The binder, a nanobody, covers a largely nonpolar surface of the sulfur carrier protein ThiS from an uncultured Shewanella species, spanning strand and loop residues and the start of a short helix. All structures and binding effects described here are computed, not measured.

Target sequence: MMNENNILEKMIYFNDKAVNIQAQFTLMQLLKQQSIDPLSVALVVNQGVVPRSLWQTQVCQNEDRIDVFTVVAGG

Starting binder sequence: QVQLQESGGGLVQAGGSLRLSCKASGITFTPDIMTWYRQAPGKERELVALIASGGRSATVDSVKGRFTISRDNVQNTVYLEMNNLKPEDTAVYYCNAVLDSSGAQYWGQGTQVTVSS

Folding the sequences together gives this model.
Amino acid sequence: MMNENNILEKMIYFNDKAVNIQAQFTLMQLLKQQSIDPLSVALVVNQGVVPRSLWQTQVCQNEDRIDVFTVVAGG
Amino acid sequence: QVQLQESGGGLVQAGGSLRLSCKASGITFTPDIMTWYRQAPGKERELVALIASGGRSATVDSVKGRFTISRDNVQNTVYLEMNNLKPEDTAVYYCNAVLDSSGAQYWGQGTQVTVSS
Repeated sequence: MMNENNILEKMIYFNDKAVNIQAQFTLMQLLKQQSIDPLSVALVVNQGVVPRSLWQTQVCQNEDRIDVFTVVAGG
Repeated sequence: QVQLQESGGGLVQAGGSLRLSCKASGITFTPDIMTWYRQAPGKERELVALIASGGRSATVDSVKGRFTISRDNVQNTVYLEMNNLKPEDTAVYYCNAVLDSSGAQYWGQGTQVTVSS
């Protein structure tokens, strides 16, 4: 892998679906890409709940397993 | 000082039921998320169920239909009702509480659940 774009891209599992993302995507940026309201969900990364205060700074890692759970009653 | 205390574990035959409790004491806040995790011997800890302060909950697929999480915000207690228990449910069950604003997390000591065939 000598191409900069290939080195800088990551693959993650979002609700069990493989998703390609930019290498420096934070959890908050992932939620925005997926059109998910950050106030409506809890995030679980690799079998651990991630506190909301970390979402803007925690960068997705290659092969992260990220699960989203709705925690507010929706319309 | 915040302390989480699990209780309700024990030995039960397959097909049986147990109800786990986790009481948070010394707390001056309502945790945003309370979670049950479990860890079987030789395995990594895994999430089992979580519940938000508003009462919405989720469980992992392996326990759906068998386990129910609930919480009592007045008593600061979270429960895990475990039905139709199987030997693969044998593990130490840990209670966790998360405060979103600070990123603080609190863990209990764990309670052993053993399901015999």

Numbering is sequential along each chain, without an antibody scheme. Initially, the binder's CDR2 lies over target F69 to V72, and CDR3 meets target P51, R52 and S53. Binder I33 in CDR1 and framework residues Y37 and L47 cover target V44 and Q47 to V49.

## Round 1: S101T

S101T, in CDR3, is predicted to be a neutral change. Serine and threonine both only graze target S53, so the extra methyl group apparently finds little to do. The starting design remains the running best.

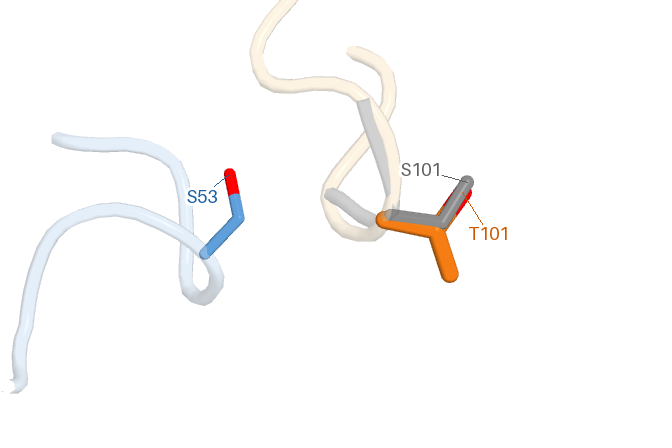
S101T near target S53, with the old side chain gray, the new one orange and target residues blue. Dashes in these pictures mark polar contacts in a single prediction; the text follows the consensus of the predictions, so the two can differ.

## Round 2: V98T and D100Y

By the model's reckoning, the V98T/D100Y variant is a far weaker binder than the running best. In CDR3, V98 packs against target P51, while D100 forms a salt bridge with target R52 and hydrogen bonds with R52 and S53. The variant cannot be placed reliably. Losing the charge and making a nonpolar contact polar could both contribute.

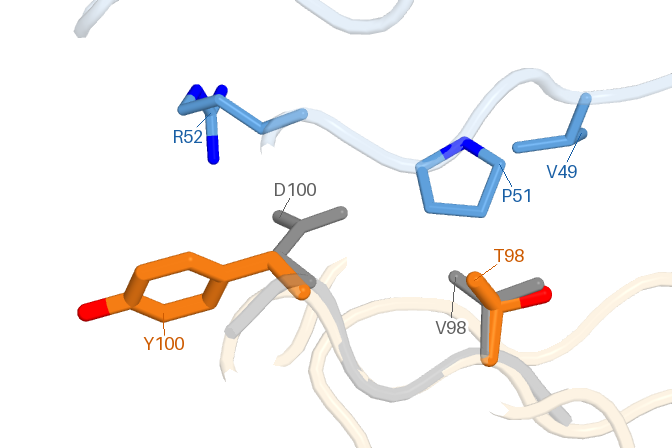
V98T and D100Y laid onto the earlier pose, with target V49, P51 and R52.

## Round 3: A58P and L99V

Binding after A58P and L99V is predicted to remain comparable. Proline keeps the CDR2 contact with target F69, and valine in CDR3 brushes target P51 as leucine does. Binder R56 loses its hydrogen bond to the target V72 backbone, with no evident net cost. Neither substitution is retained.

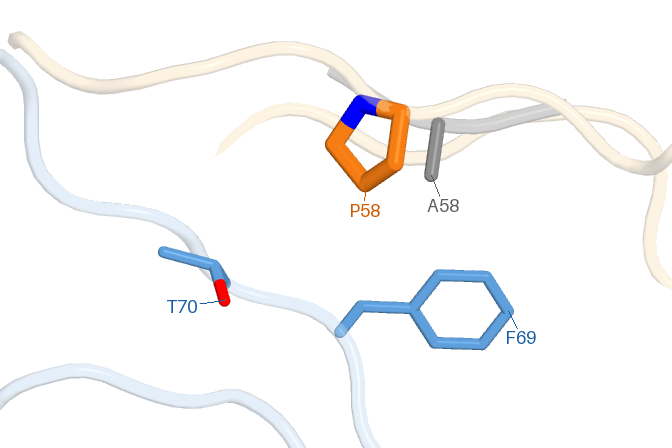
A58P with target F69 and T70.

## Round 4: L50W and S101W

The binder with L50W and S101W is expected to bind far less avidly than the running best. L50 in CDR2 rests against target F69, whereas S101 is peripheral. No dependable pose emerges for the variant. Tryptophan may crowd the F69 contact, although either substitution could be responsible.

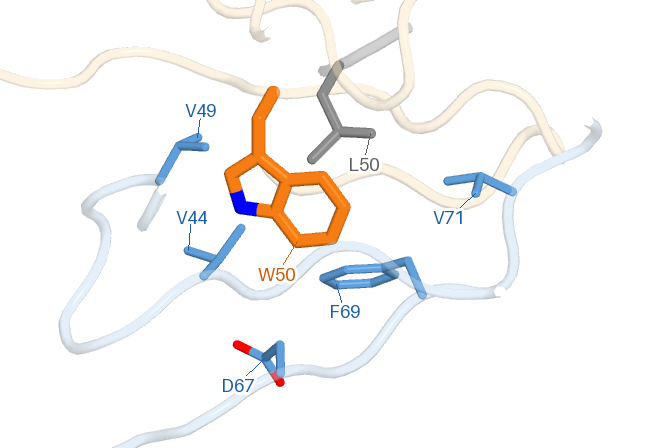
L50W with target V44, V49, D67, F69 and V71.

## Round 5: A58H

In the modelled complex, A58H renders the binder stickier toward the target. Both residues contact target F69, so no new partner explains the gain. The imidazole plausibly offers the aromatic ring a broader face than alanine or proline does. A58H enters the running best.

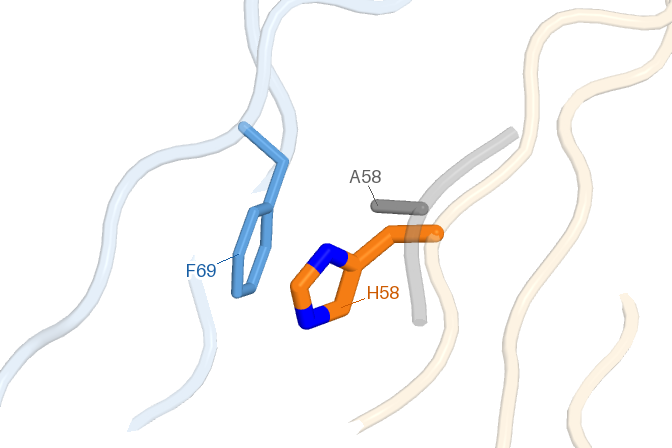
A58H beside target F69.

## Round 6: I33L

Carrying I33L, the binder is predicted to be weaker than the running best. Leucine keeps the CDR1 contact with target V49 and also reaches A42, but binder Y37 no longer lies against target G48. The different branching may disturb how the neighbouring framework sits. I33 stays.

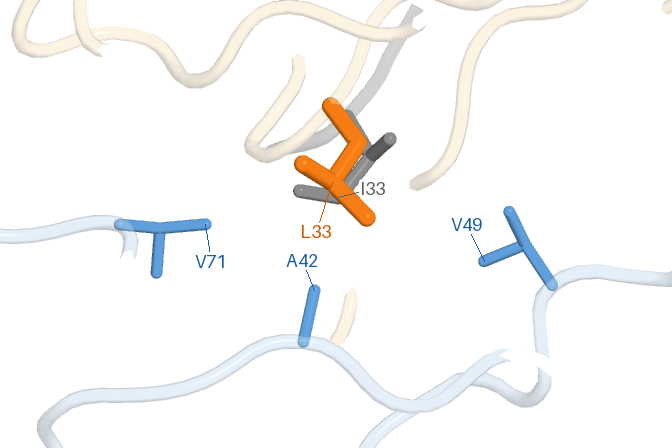
I33L with target A42, V49 and V71.

## Round 7: I33P and L50I

I33P with L50I is a far worse combination in the prediction. The original residues cover target V49 and F69, respectively, and the variant has no trustworthy pose. Proline removes a backbone NH and restricts the chain, which could distort CDR1, but this round cannot separate the two substitutions.

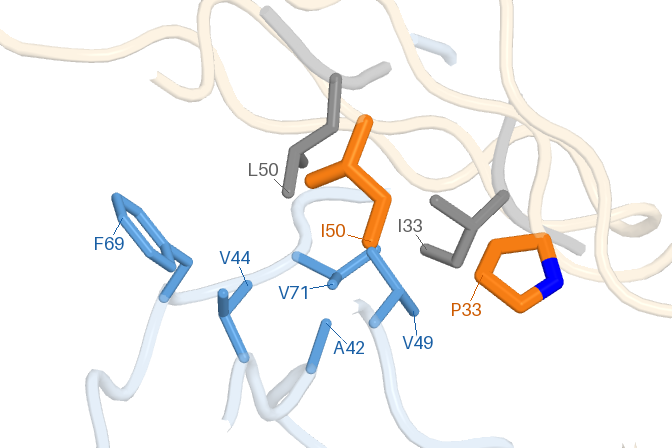
I33P and L50I with target A42, V44, V49, F69 and V71.

## Round 8: T35M and D100P

The model rates the T35M/D100P variant a much weaker binder than the running best. Methionine in CDR1 turns a slight touch on target V49 into packing, but proline loses the salt bridge to target R52 and the hydrogen bonds to R52 and S53.

The pose shifts. Binder D32 now pairs with target R52 and contacts V71, and binder I33 reaches target A42, while framework Y37 and L47 lose their hold on target G48, V49 and V44. The replacement salt bridge apparently cannot compensate, and both substitutions are discarded.

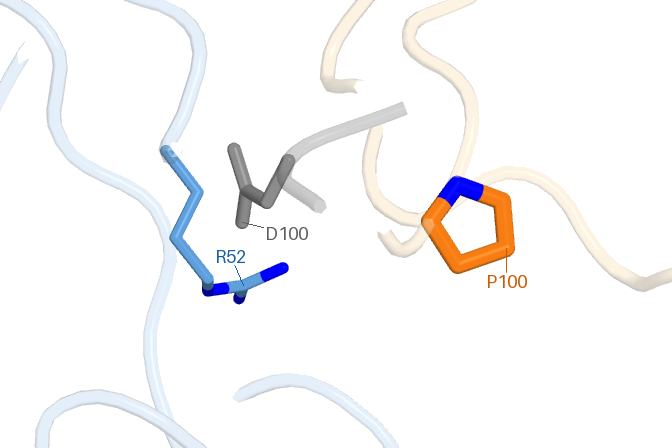
D100P near target R52, with the old binder laid onto the new pose.

## Round 9: G54A

Predicted binding is about the same after G54A. Glycine at this CDR2 position has no persistent target contact, and alanine only skims target V71, probably too lightly to matter. The running best is unchanged.

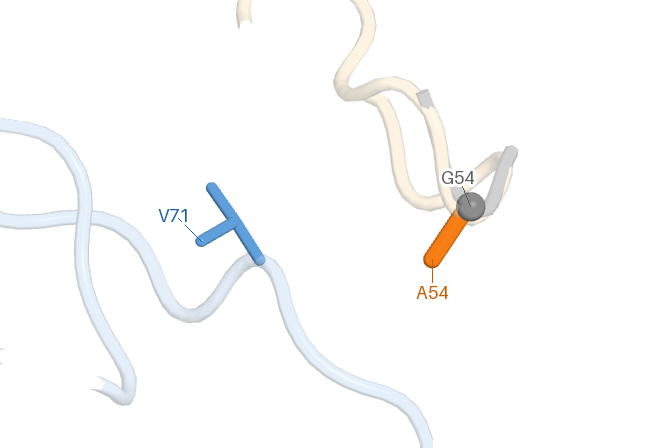
G54A near target V71.

## Round 10: L50Y and R56P

With L50Y and R56P, the binder is expected to bind much less avidly than the running best. There, L50 contacts target F69, and R56 in CDR2 lies along target T70 and V71 and hydrogen-bonds to the T70 backbone. The variant's placement is unresolved. A bulky ring at 50, a constrained backbone at 56, or both may be at fault.

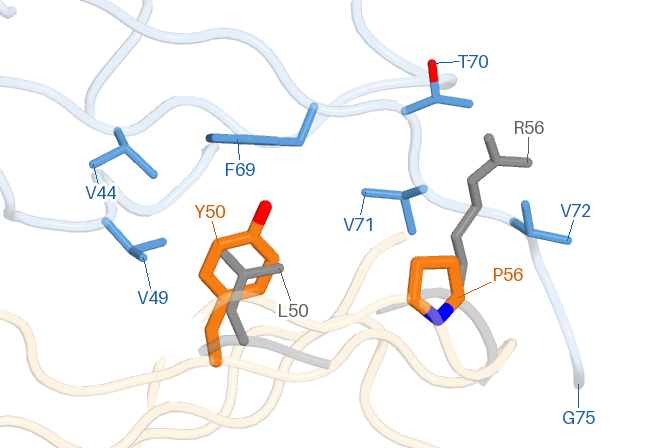
L50Y and R56P with target V44, V49, F69 to V72, and G75.

## Round 11: L50R and V98I

In the model, L50R and V98I make the binder far less sticky. The original residues pack against target F69 and P51, and the variant yields no reliable complex. Arginine would bring a long, charged side chain onto a nonpolar patch, a plausible penalty, though the larger isoleucine may also contribute.

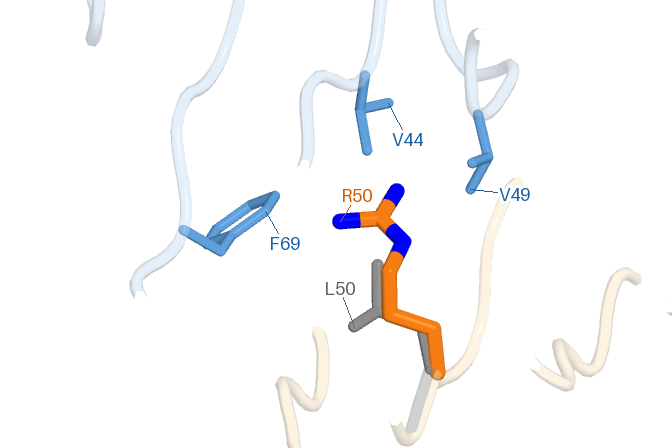
L50R laid onto the earlier pose, with target V44, V49 and F69.

## Round 12: R56S and D100E

Carrying R56S and D100E, the binder is computed to be weaker than the running best. Glutamate reproduces aspartate's interactions with target R52 and S53, while serine keeps target V71 but loses T70. Reduced coverage by the small, polar serine is one possible cause, and strain from the longer acid is another. Neither is kept.

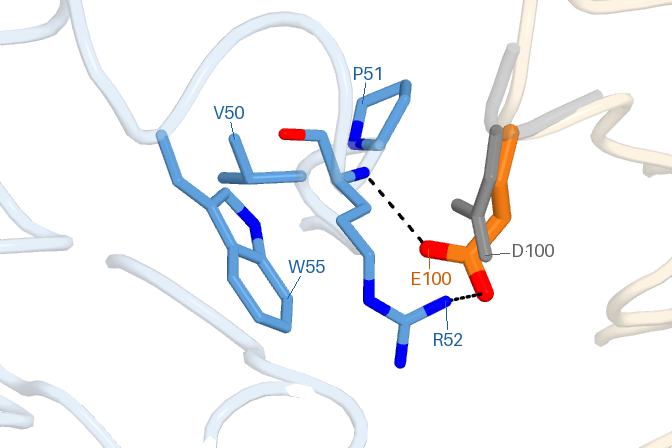
D100E with target V50, P51, R52 and W55.

## Round 13: T35N

T35N is predicted to give a worse binder. Both side chains lie at the fringe of target V49, but their surroundings change. Binder I33 loses V49, while binder L47 gains it and alters its hydrogen bonding with target Q47. The more polar amide may unsettle packing around this valine. T35 stays.

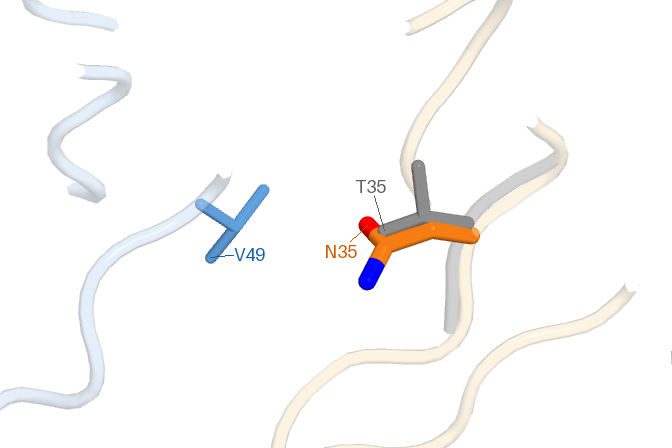
T35N near target V49.

## Round 14: S101K and S102V

By the model's estimate, the S101K/S102V variant binds far more weakly than the running best. Both serines lightly touch target S53; valine still does, but lysine has no lasting contact. Binder D100 loses its main-chain hydrogen bond with target S53, and binder Q105 leaves target P51. The pair seems to disturb CDR3 beyond its own marginal contacts.

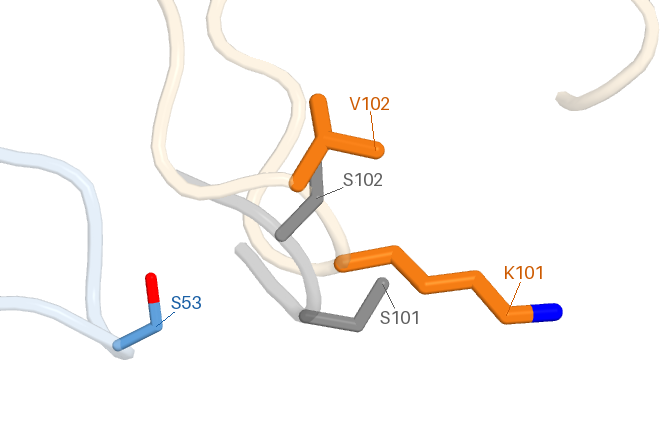
S101K and S102V near target S53.

## Round 15: L99F and Q105I

Binding is predicted to improve after L99F and Q105I, both in CDR3. Phenylalanine, like leucine, only grazes target P51. Isoleucine preserves glutamine's packing on that proline with a nonpolar side chain, which may suit the ring better. Binder Y37 trades its contact with target G48 for packing and a hydrogen bond with target Q47. Both substitutions join the running best, their separate contributions unknown.

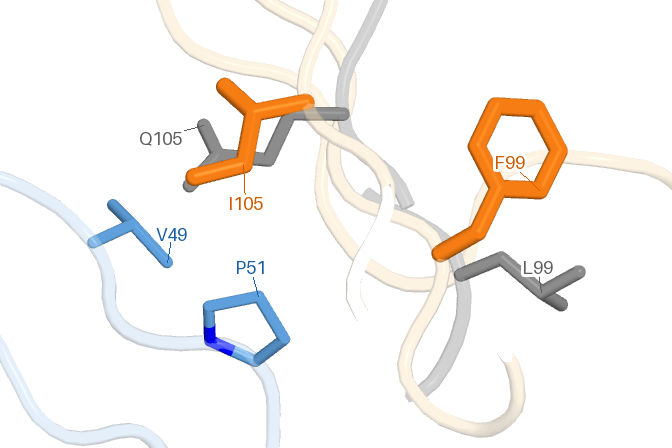
L99F and Q105I with target V49 and P51.

## Round 16: L50I and R56V

The binder with L50I and R56V is expected to bind more avidly than the running best. Isoleucine retains the contact with target F69. Arginine by now packs only against target V71, whereas valine covers V71, V72 and A73, and binder H58 gains a hydrogen bond to target T70. A compact hydrophobic residue plausibly fits this stretch well, though the gain belongs to the pair. Both are kept. Since isoleucine is accommodated here, I33P becomes the likelier cause of the loss in round 7.

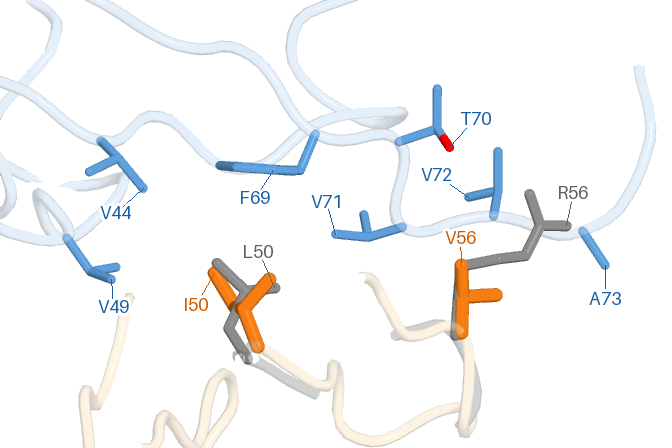
L50I and R56V with target V44, V49 and F69 to A73.

## The final design

The overall best carries L50I, R56V, A58H, L99F and Q105I. It is predicted to bind far better than the starting design, with a confidently modelled interface.

Final binder sequence: QVQLQESGGGLVQAGGSLRLSCKASGITFTPDIMTWYRQAPGKERELVAIIASGGVSHTVDSVKGRFTISRDNVQNTVYLEMNNLKPEDTAVYYCNAVFDSSGAIYWGQGTQVTVSS

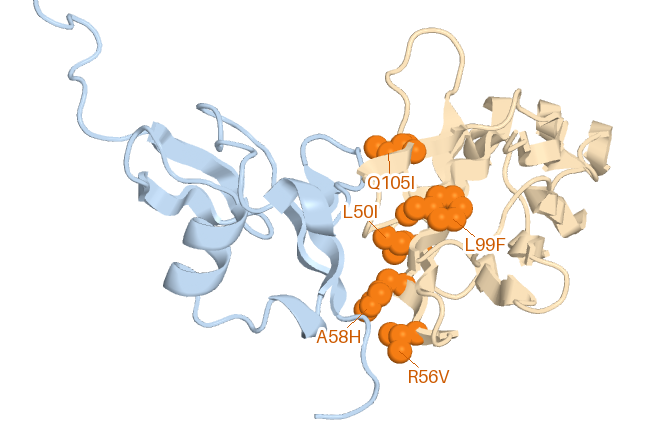
The final complex, with the target pale blue, the binder pale orange and side chains that differ from the start as orange spheres.

## What the target wants

The predictions favor close nonpolar packing alongside a polar anchor. Target F69 is served by leucine or isoleucine at binder position 50 and histidine at 58. Binder A52 and V56 cover the stretch from target V71 to A73, and binder V98 and I105 meet target P51. Binder I33, Y37 and L47 hold the patch around target V44 and V49, with Y37 and L47 also supplying hydrogen bonds.

The anchor is binder D100, whose acid pairs with target R52 while the CDR3 backbone hydrogen-bonds to target S53. The predictions favor keeping it, along with I33 and T35. They disfavor variants with aromatic or charged residues at 50, proline at 33, 56 or 100, or large residues at 101, although all of these come from paired substitutions. Small changes at the periphery, such as G54A and S101T, make little predicted difference.